User: Here is an L-PSP family endoribonuclease from Burkholderiales, with an 87-residue minibinder.

Target: MPAGHYAPAIIHDQLVYMSGTLPLGLSTHAPTPDSSFEAQLRQLLANCDAVLHAAGSATHKVISFTLYLTELGDWDAADQLLADFFGEHRPSRSVICVPRIRKGYAVQATLIAAL

Starting binder: QEELPLEVREELEELVREAEALGVIVSEFPQPPIPAGDIQISLNFRDGRLVIIIFIDDDDDGDPDFVPLANPSVEELREVREFLRRR

A model of the two together, with the target as the first chain:
């Protein structure tokens, strides 16, 4: 089946709609699905920040942020890392546990941000 | 871009040349939907910060992945070039 009919993000009407983002990297130091939850989430958040910046936005402009994780036991680590990532900014937020994520990753996110 | 360190700019230029020689589409963000089965690269330089987004079609589930690299080092750019050569 053909794949790939989507973009990293779409800009429409002064908003950025980010696609589901995974903790992917090409570096030999990038996390794998076997890496710790924290390593995966750090990479995921770095990826979100990079796409936001490329779109002309920023983390303090995030309106809605949804995090998917596969283990509820990772909730507290997620809370801490998200707090570090957003700092004083408080977006609308959901953290949702799902049975699995593509490629076996522990975490995935999507977001909407203002320009 | 004039604000990129020379060594980064030179490595980026080689990356783009090699990508185009391999038939990889190089574009600017925001990206249109891409055809399945391809690798595409978007380059964005904004406020002194370079972001490269690599669309990689893998064969795990048929959906492509995107891998953003913010302010890549020369070493990271070389890793992208090596990745392109291996495909």
């Amino acid at each position: 089946m053909p794949a790939g009919h989507y973009a990293p993000a779409i800009i429409h009407d002064q908003l950025v709609y980010m696609s589901g983002t995974l903790p992917l990297g090409l570096s030999t130091h990038a996390p794998t699905p076997d890496s710790s939850f924290e390593a995966q989430l750090r990479q995921l958040l770095a990826n979100c920040d990079a796409v936001l910046h490329a779109a002309g936005s920023a983390t303090h402009k995030v309106i809605s942020f949804t995090l998917y994780l596969t283990e509820l036991g990772d909730w507290d680590a997620a809370d801490q890392l998200l707090a570090d990532f957003f700092g004083e900014h408080r977006p609308s937020r959901s953290v949702i546990c799902v049975p699995r994520i593509r490629k076996g990753y522990a975490v995935q996110a999507t977001l909407i941000a203002a320009l | 871009q004039e604000e990129l360190p020379l060594e980064v700019r030179e490595e980026l230029e080689e990356l783009v040349r090699e990508a185009e020689a391999l038939g990889v589409i190089v574009s600017e963000f925001p990206q249109p939907p891409i055809p399945a089965g391809d690798i595409q690269i978007s380059l964005n330089f904004r406020d002194g910060r370079l972001v490269i987004i690599i669309f990689i079609d893998d064969d795990d589930d048929g959906d492509p992945d995107f891998v953003p690299l913010a302010n890549p080092s020369v070493e990271e750019l070389r890793e992208v070039r090596e990745f392109l050569r291996r495909r």

How does the binder sit?

Reply: All structures and binding effects here are computational judgments from a model, not measurements. The binder's strands meet the target's N-terminal region and a helix. Binder F66 rests against target Y6, P8, S19, T21 and V51, while binder F29 covers target P8, A9, A54 and A55. Binder I54 and F83 touch target L26, and the binder's aspartates pair with target R102 and K103.

User: The first mutant is D38I, at a binder loop residue with no lasting target contact. With only that difference, would predicted binding stay the same?

Reply: Yes, about the same. Isoleucine finds no partner either, which may explain the indifference. The start remains the working design.

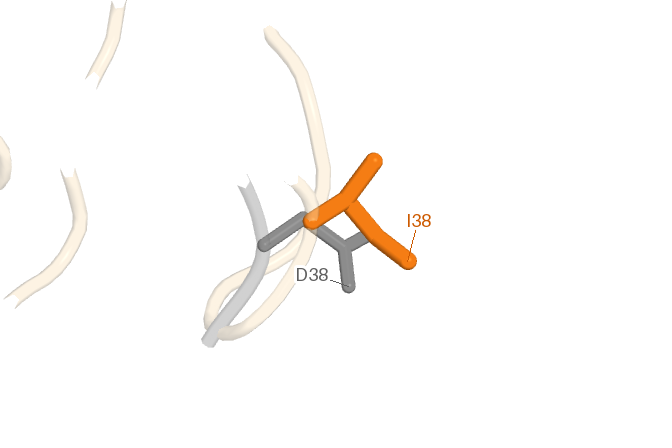
D38I is shown with the old side chain gray and the new one orange; target residues, blue in these close-ups, are too distant to appear. Here and below, any dashes link polar atoms that lie close in one sampled model; a bond that most other predictions lack is treated as absent in the text.

User: Take F29L with I34M. In the binder's loop, F29 covers that largely nonpolar patch and I34 grazes target H5. Does this mutant retain less predicted affinity?

Reply: No, it retains about as much. Leucine keeps only target P8, and methionine makes no consistent contact. A smaller hydrophobic residue seems tolerable at 29, but neither replacement is kept.

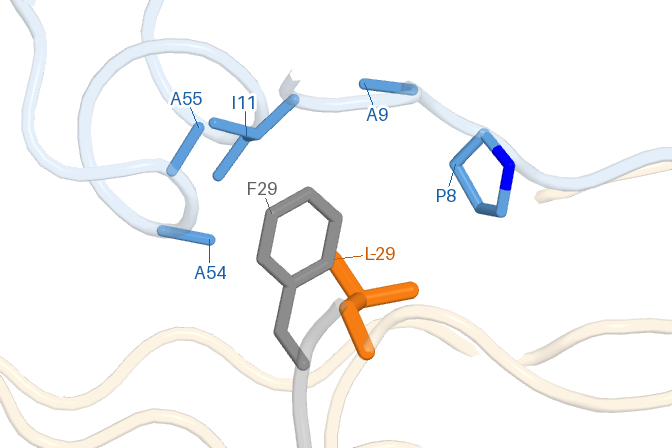
F29L is shown with target P8, A9, I11, A54 and A55.

User: What about P64A with E79A? Binder loop P64 touches target A3, G4 and Y6, with a backbone hydrogen bond to Y6; helix residue E79 touches target S27. Is the binder predicted to become less sticky?

Reply: No, stickier. A64 keeps just the backbone bond, and A79 brushes target L26. Removing a charge beside that leucine may help, though this pair cannot apportion credit. Both enter the working design.

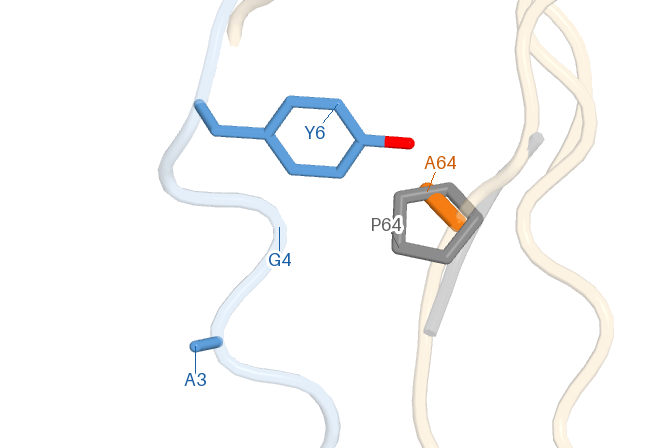
P64A is shown with target A3, G4 and Y6.

User: Binder strand residue I41 has no regular target contact, and loop residue D63 grazes target R102. With I41L and D63V, would computed binding stay the same?

Reply: Yes, roughly. L41 stays off the target, while V63 leans against target R102 and hydrogen-bonds to it through the backbone, which needs no acidic side chain. Neither is kept.

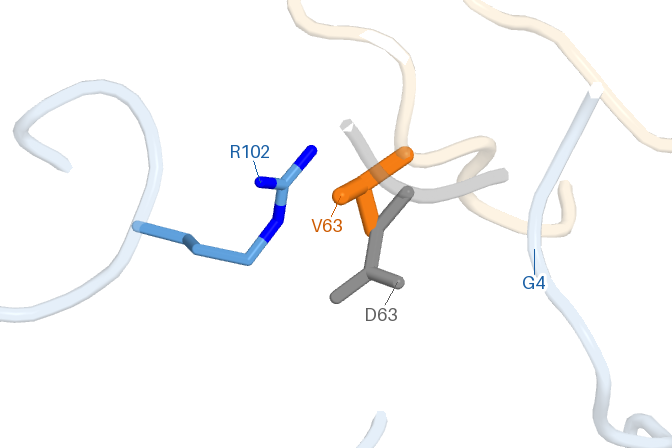
D63V is shown with target G4 and R102.

User: Consider I56V in a binder strand and D60G in a loop, where neither original residue holds onto the target. Is less affinity predicted?

Reply: No, more, and both are carried forward. Neither new residue engages the target, but binder L69, E75 and E76 now reach target L26, T28 and S27, respectively. A smaller side chain or a freer loop might let the binder settle differently; the contributions are not separated.

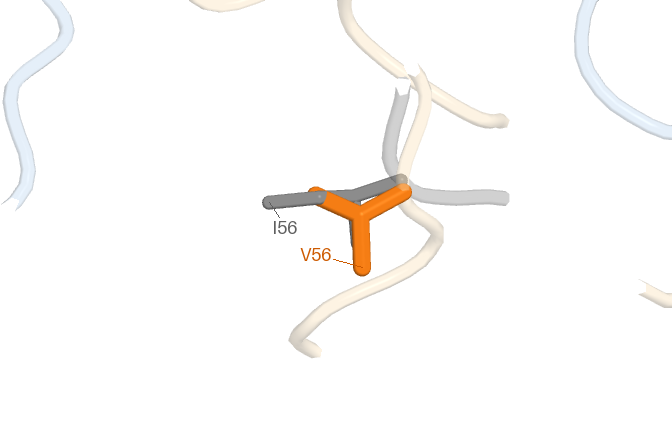
I56V is shown with no target residue near enough to draw.

User: Now I34E with A64S. Binder I34 skims target A3 and G4; A64 touches target A3 and bonds to Y6 through its backbone. Does the model make this less sticky?

Reply: Yes, less sticky, so both are dropped. E34 has no stable partner. S64 adds hydrogen bonds to target G4 and R102, but binder D58 and D59 lose salt bridges to target K103. That trade may be unfavorable, though either replacement could be responsible.

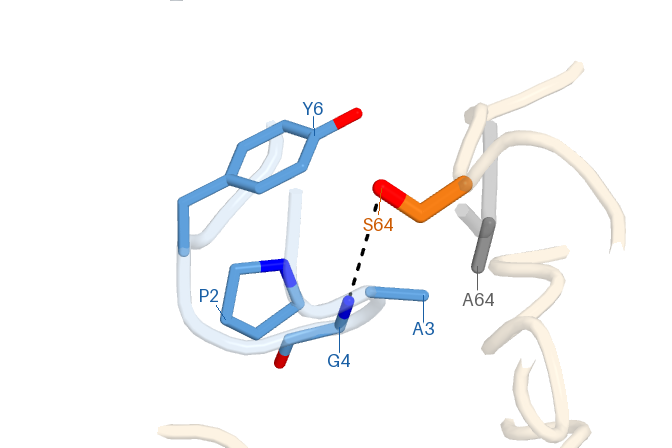
A64S is shown with target P2, A3, G4 and Y6.

User: Binder A79 now rests against target L26. If A79E were the only difference, would predicted binding hold steady?

Reply: No, it would decrease. Glutamate only skims target L26, S27 and T28, and binder E75 loses its hydrogen bonding to target T28. A small nonpolar residue probably suits the leucine better, so alanine stays.

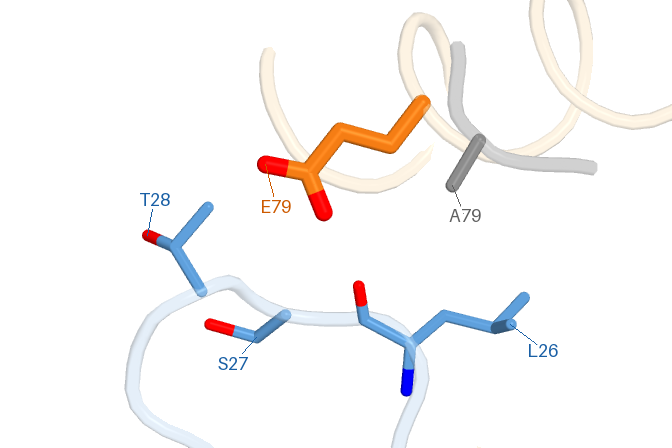
A79E is shown with target L26, S27 and T28.

User: Binder strand residue N44 touches target A54 and hydrogen-bonds to its backbone. Does N44S retain less computed affinity?

Reply: No, about the same. Serine preserves both interactions, so a shorter polar side chain apparently suffices here. The working design keeps asparagine.

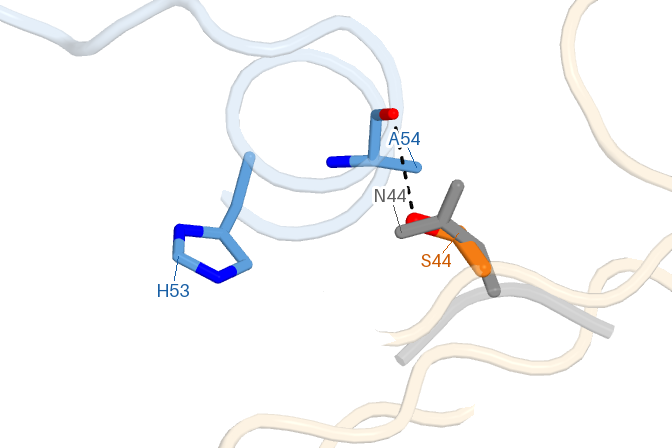
N44S is shown with target H53 and A54.

User: Binder F55, on a strand, lies against target Y6 and P8. Is F55M expected to be less sticky?

Reply: No, much stickier, and it joins the working design. Methionine keeps both partners and adds target G4. Binder P33 also gains target G4 and A7, and binder P35 gains target H5. Replacing a rigid ring with a flexible hydrophobic chain plausibly lets the target's N-terminal segment nestle against that proline-rich loop.

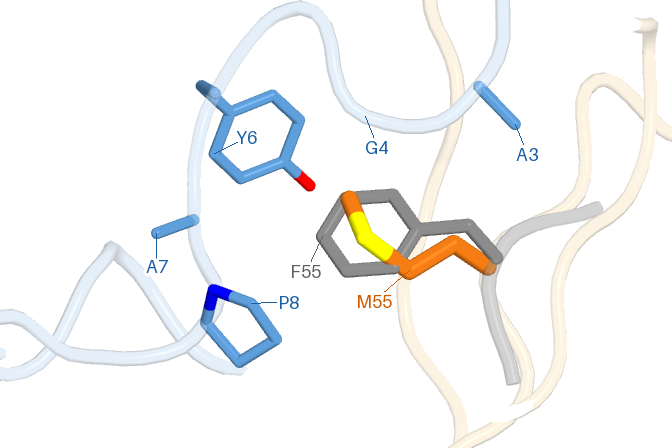
F55M is shown with target A3, G4, Y6, A7 and P8.

User: Binder I41 still makes no lasting target contact. With I41L alone, would modelled binding be unchanged?

Reply: No, it would decrease, so isoleucine stays. Leucine remains off the target, but binder Q40 loses target A3 and binder P35 loses target H5. The effect looks indirect and may depend on context, since the earlier pair containing I41L was neutral.

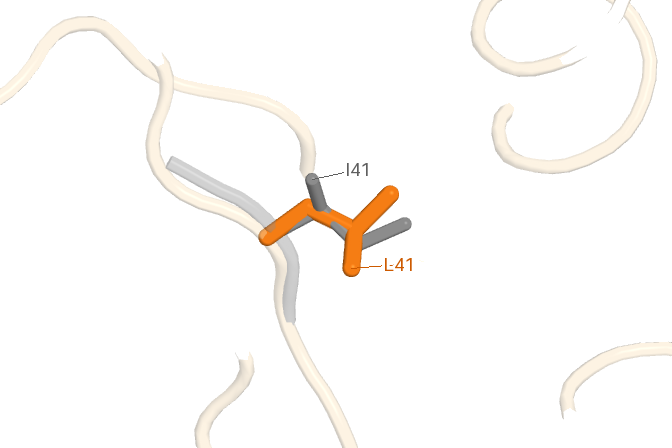
I41L is shown with no target residue within drawing range.

User: Binder helix residue E76 lightly touches target S27. Does E76T retain less predicted affinity?

Reply: Yes, less, and it is discarded. Threonine loses that touch, and binder P35 loses target H5. Threonine is less favorable in helices, which might matter; the contacts alone explain little.

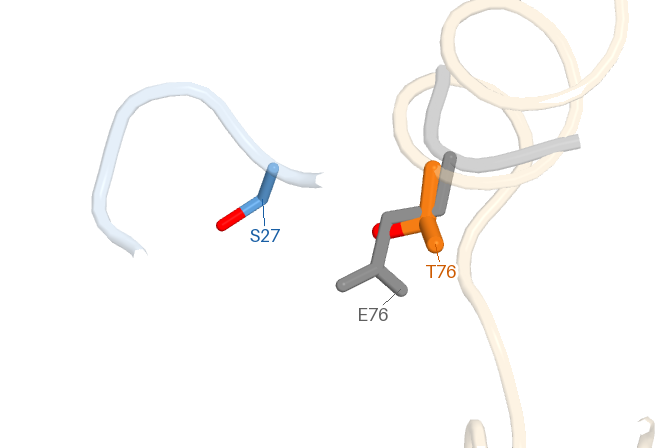
E76T is shown with target S27.

User: Suppose D38I and N44S come together. Binder D38 now grazes target A3, and N44 still touches and bonds to target A54. Is the prediction less sticky?

Reply: Yes, far less, so neither is adopted. S44 keeps target A54, but I38 has no partner, binder P33 loses target G4 and A7, and binder F29 loses target P8. Each replacement was neutral in an earlier design. Perhaps the newly seated loop is more sensitive, but neither can be blamed alone.

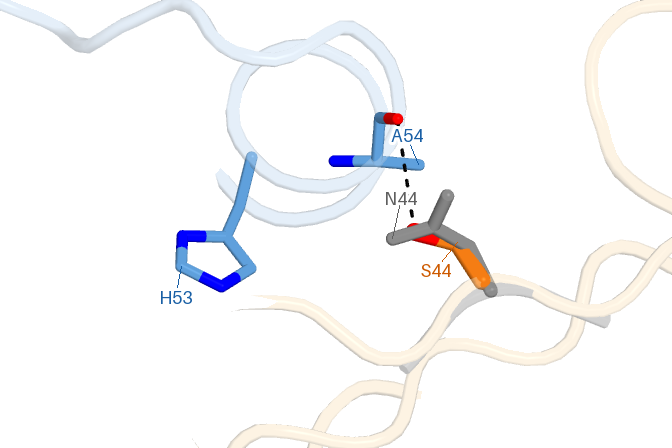
N44S, in the paired mutant, is shown with target H53 and A54.

User: Binder loop residue P35 sits against target H5. With only P35Q, would computed binding stay the same?

Reply: No, it would fall sharply, so proline stays. Glutamine merely brushes target A3, binder A36 loses its backbone bond to that residue, and binder P33 loses target A7. Proline's rigidity probably holds the loop in register.

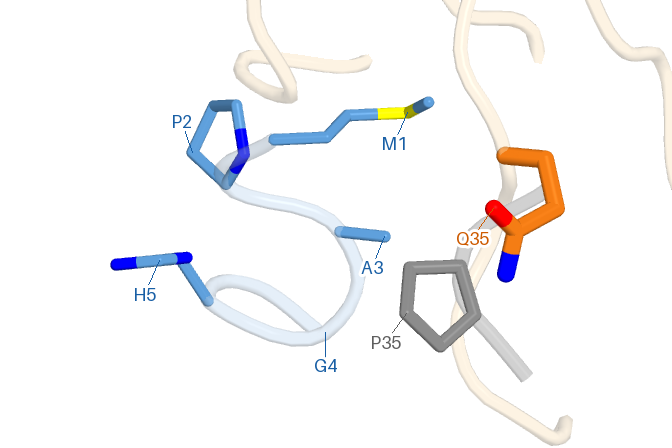
P35Q is shown with target M1, P2, A3, G4 and H5.

User: In the same binder loop, P33 meets target G4 and A7. Does P33I retain less modelled affinity?

Reply: Yes, far less, and it is set aside. Isoleucine makes no sustained contact, and binder A36 and G37 lose their backbone bonds to target A3. Hydrophobicity apparently cannot substitute for proline's shape.

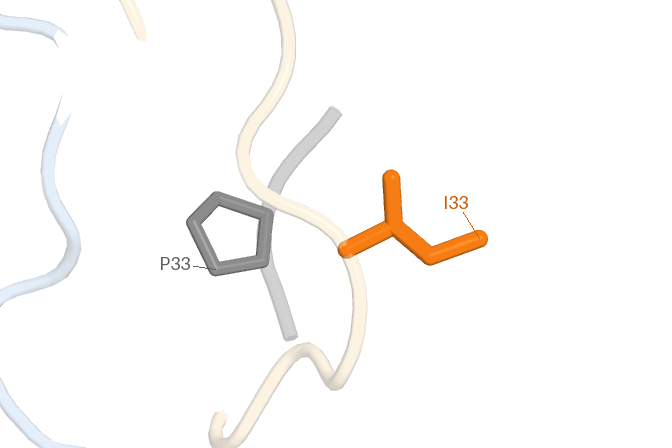
P33I is shown with the old binder overlaid on the new pose and no target residue close enough to draw.

User: Binder loop residue P30 touches target I11. Is P30Y predicted to be less sticky?

Reply: Yes, much less, so P30 stays. Tyrosine contacts target A7 and P8 instead, while binder F29 loses target P8 and binder P33 loses target G4 and A7. The bulky ring seems to displace its neighbors.

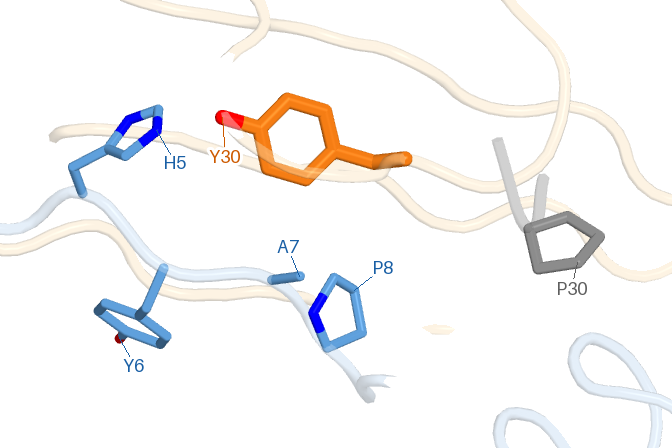
P30Y is shown with target H5, Y6, A7 and P8, the old binder overlaid on the new pose.

User: Take A36T with P68L. Binder loop A36 shares a backbone hydrogen bond with target A3; strand residue P68 rests against target N47, A50 and V51. Would predicted binding remain the same?

Reply: No, it would drop greatly, and both are rejected. T36 loses the bond, L68 loses target A50, and binder P33 and P35 lose target G4 and H5. Branched threonine may distort the loop, or leucine may fit the target helix poorly; the pair cannot distinguish these.

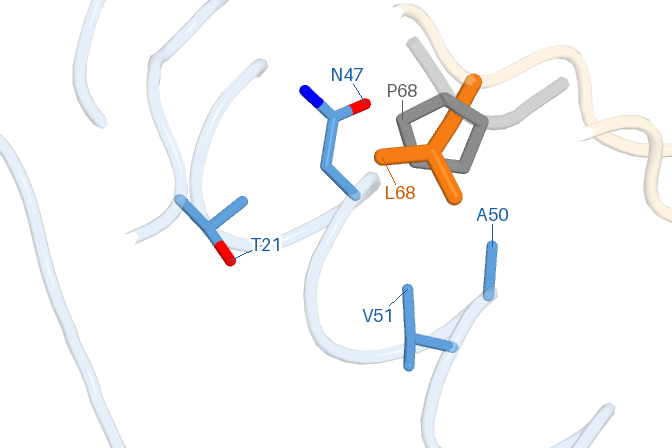
P68L is shown with target T21, N47, A50 and V51.

User: Which design comes out best, and what does this target want?

Reply: The best carries F55M, I56V, D60G, P64A and E79A. It is predicted to bind far better than the start, with a confidently modelled interface.

Final binder: QEELPLEVREELEELVREAEALGVIVSEFPQPPIPAGDIQISLNFRDGRLVIIIMVDDDGDGDADFVPLANPSVEELRAVREFLRRR

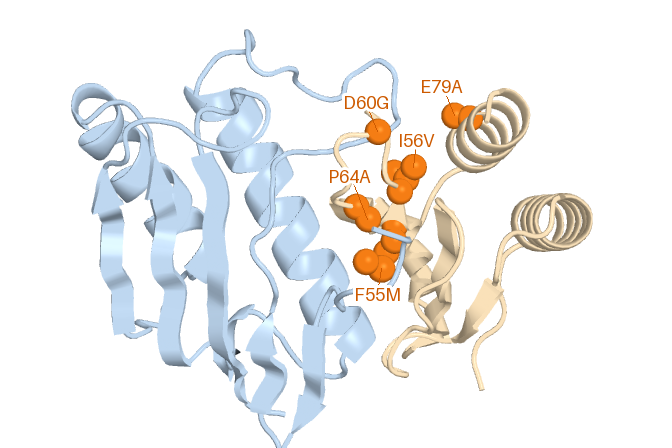
The final complex is shown with the target pale blue, the binder pale orange and the changed side chains as orange spheres.

The predictions favor a close fit around the target's N-terminal segment: flexible, hydrophobic methionine at binder 55, prolines at 30, 33 and 35, and backbone bonds from binder A36 and G37 to target A3 and from binder A64 to target Y6. Binder F29, F66 and P68 supply nonpolar surface against target P8 and the helix, where a polar side chain at binder 44 bonds to target A54.

The modelled interface also pairs binder D61, D63 and D65 with the target's basic R102 and K103 patch, and binder R49 with target D49, though these pairings are largely untested. Near target L26, the predictions prefer nonpolar alanine at binder 79, alongside binder I54 and F83.

They argue against glutamate at 79, threonine at 76, leucine at 41 in this design, and replacements that unsettle the proline-rich loop, even ones that looked harmless in an earlier design.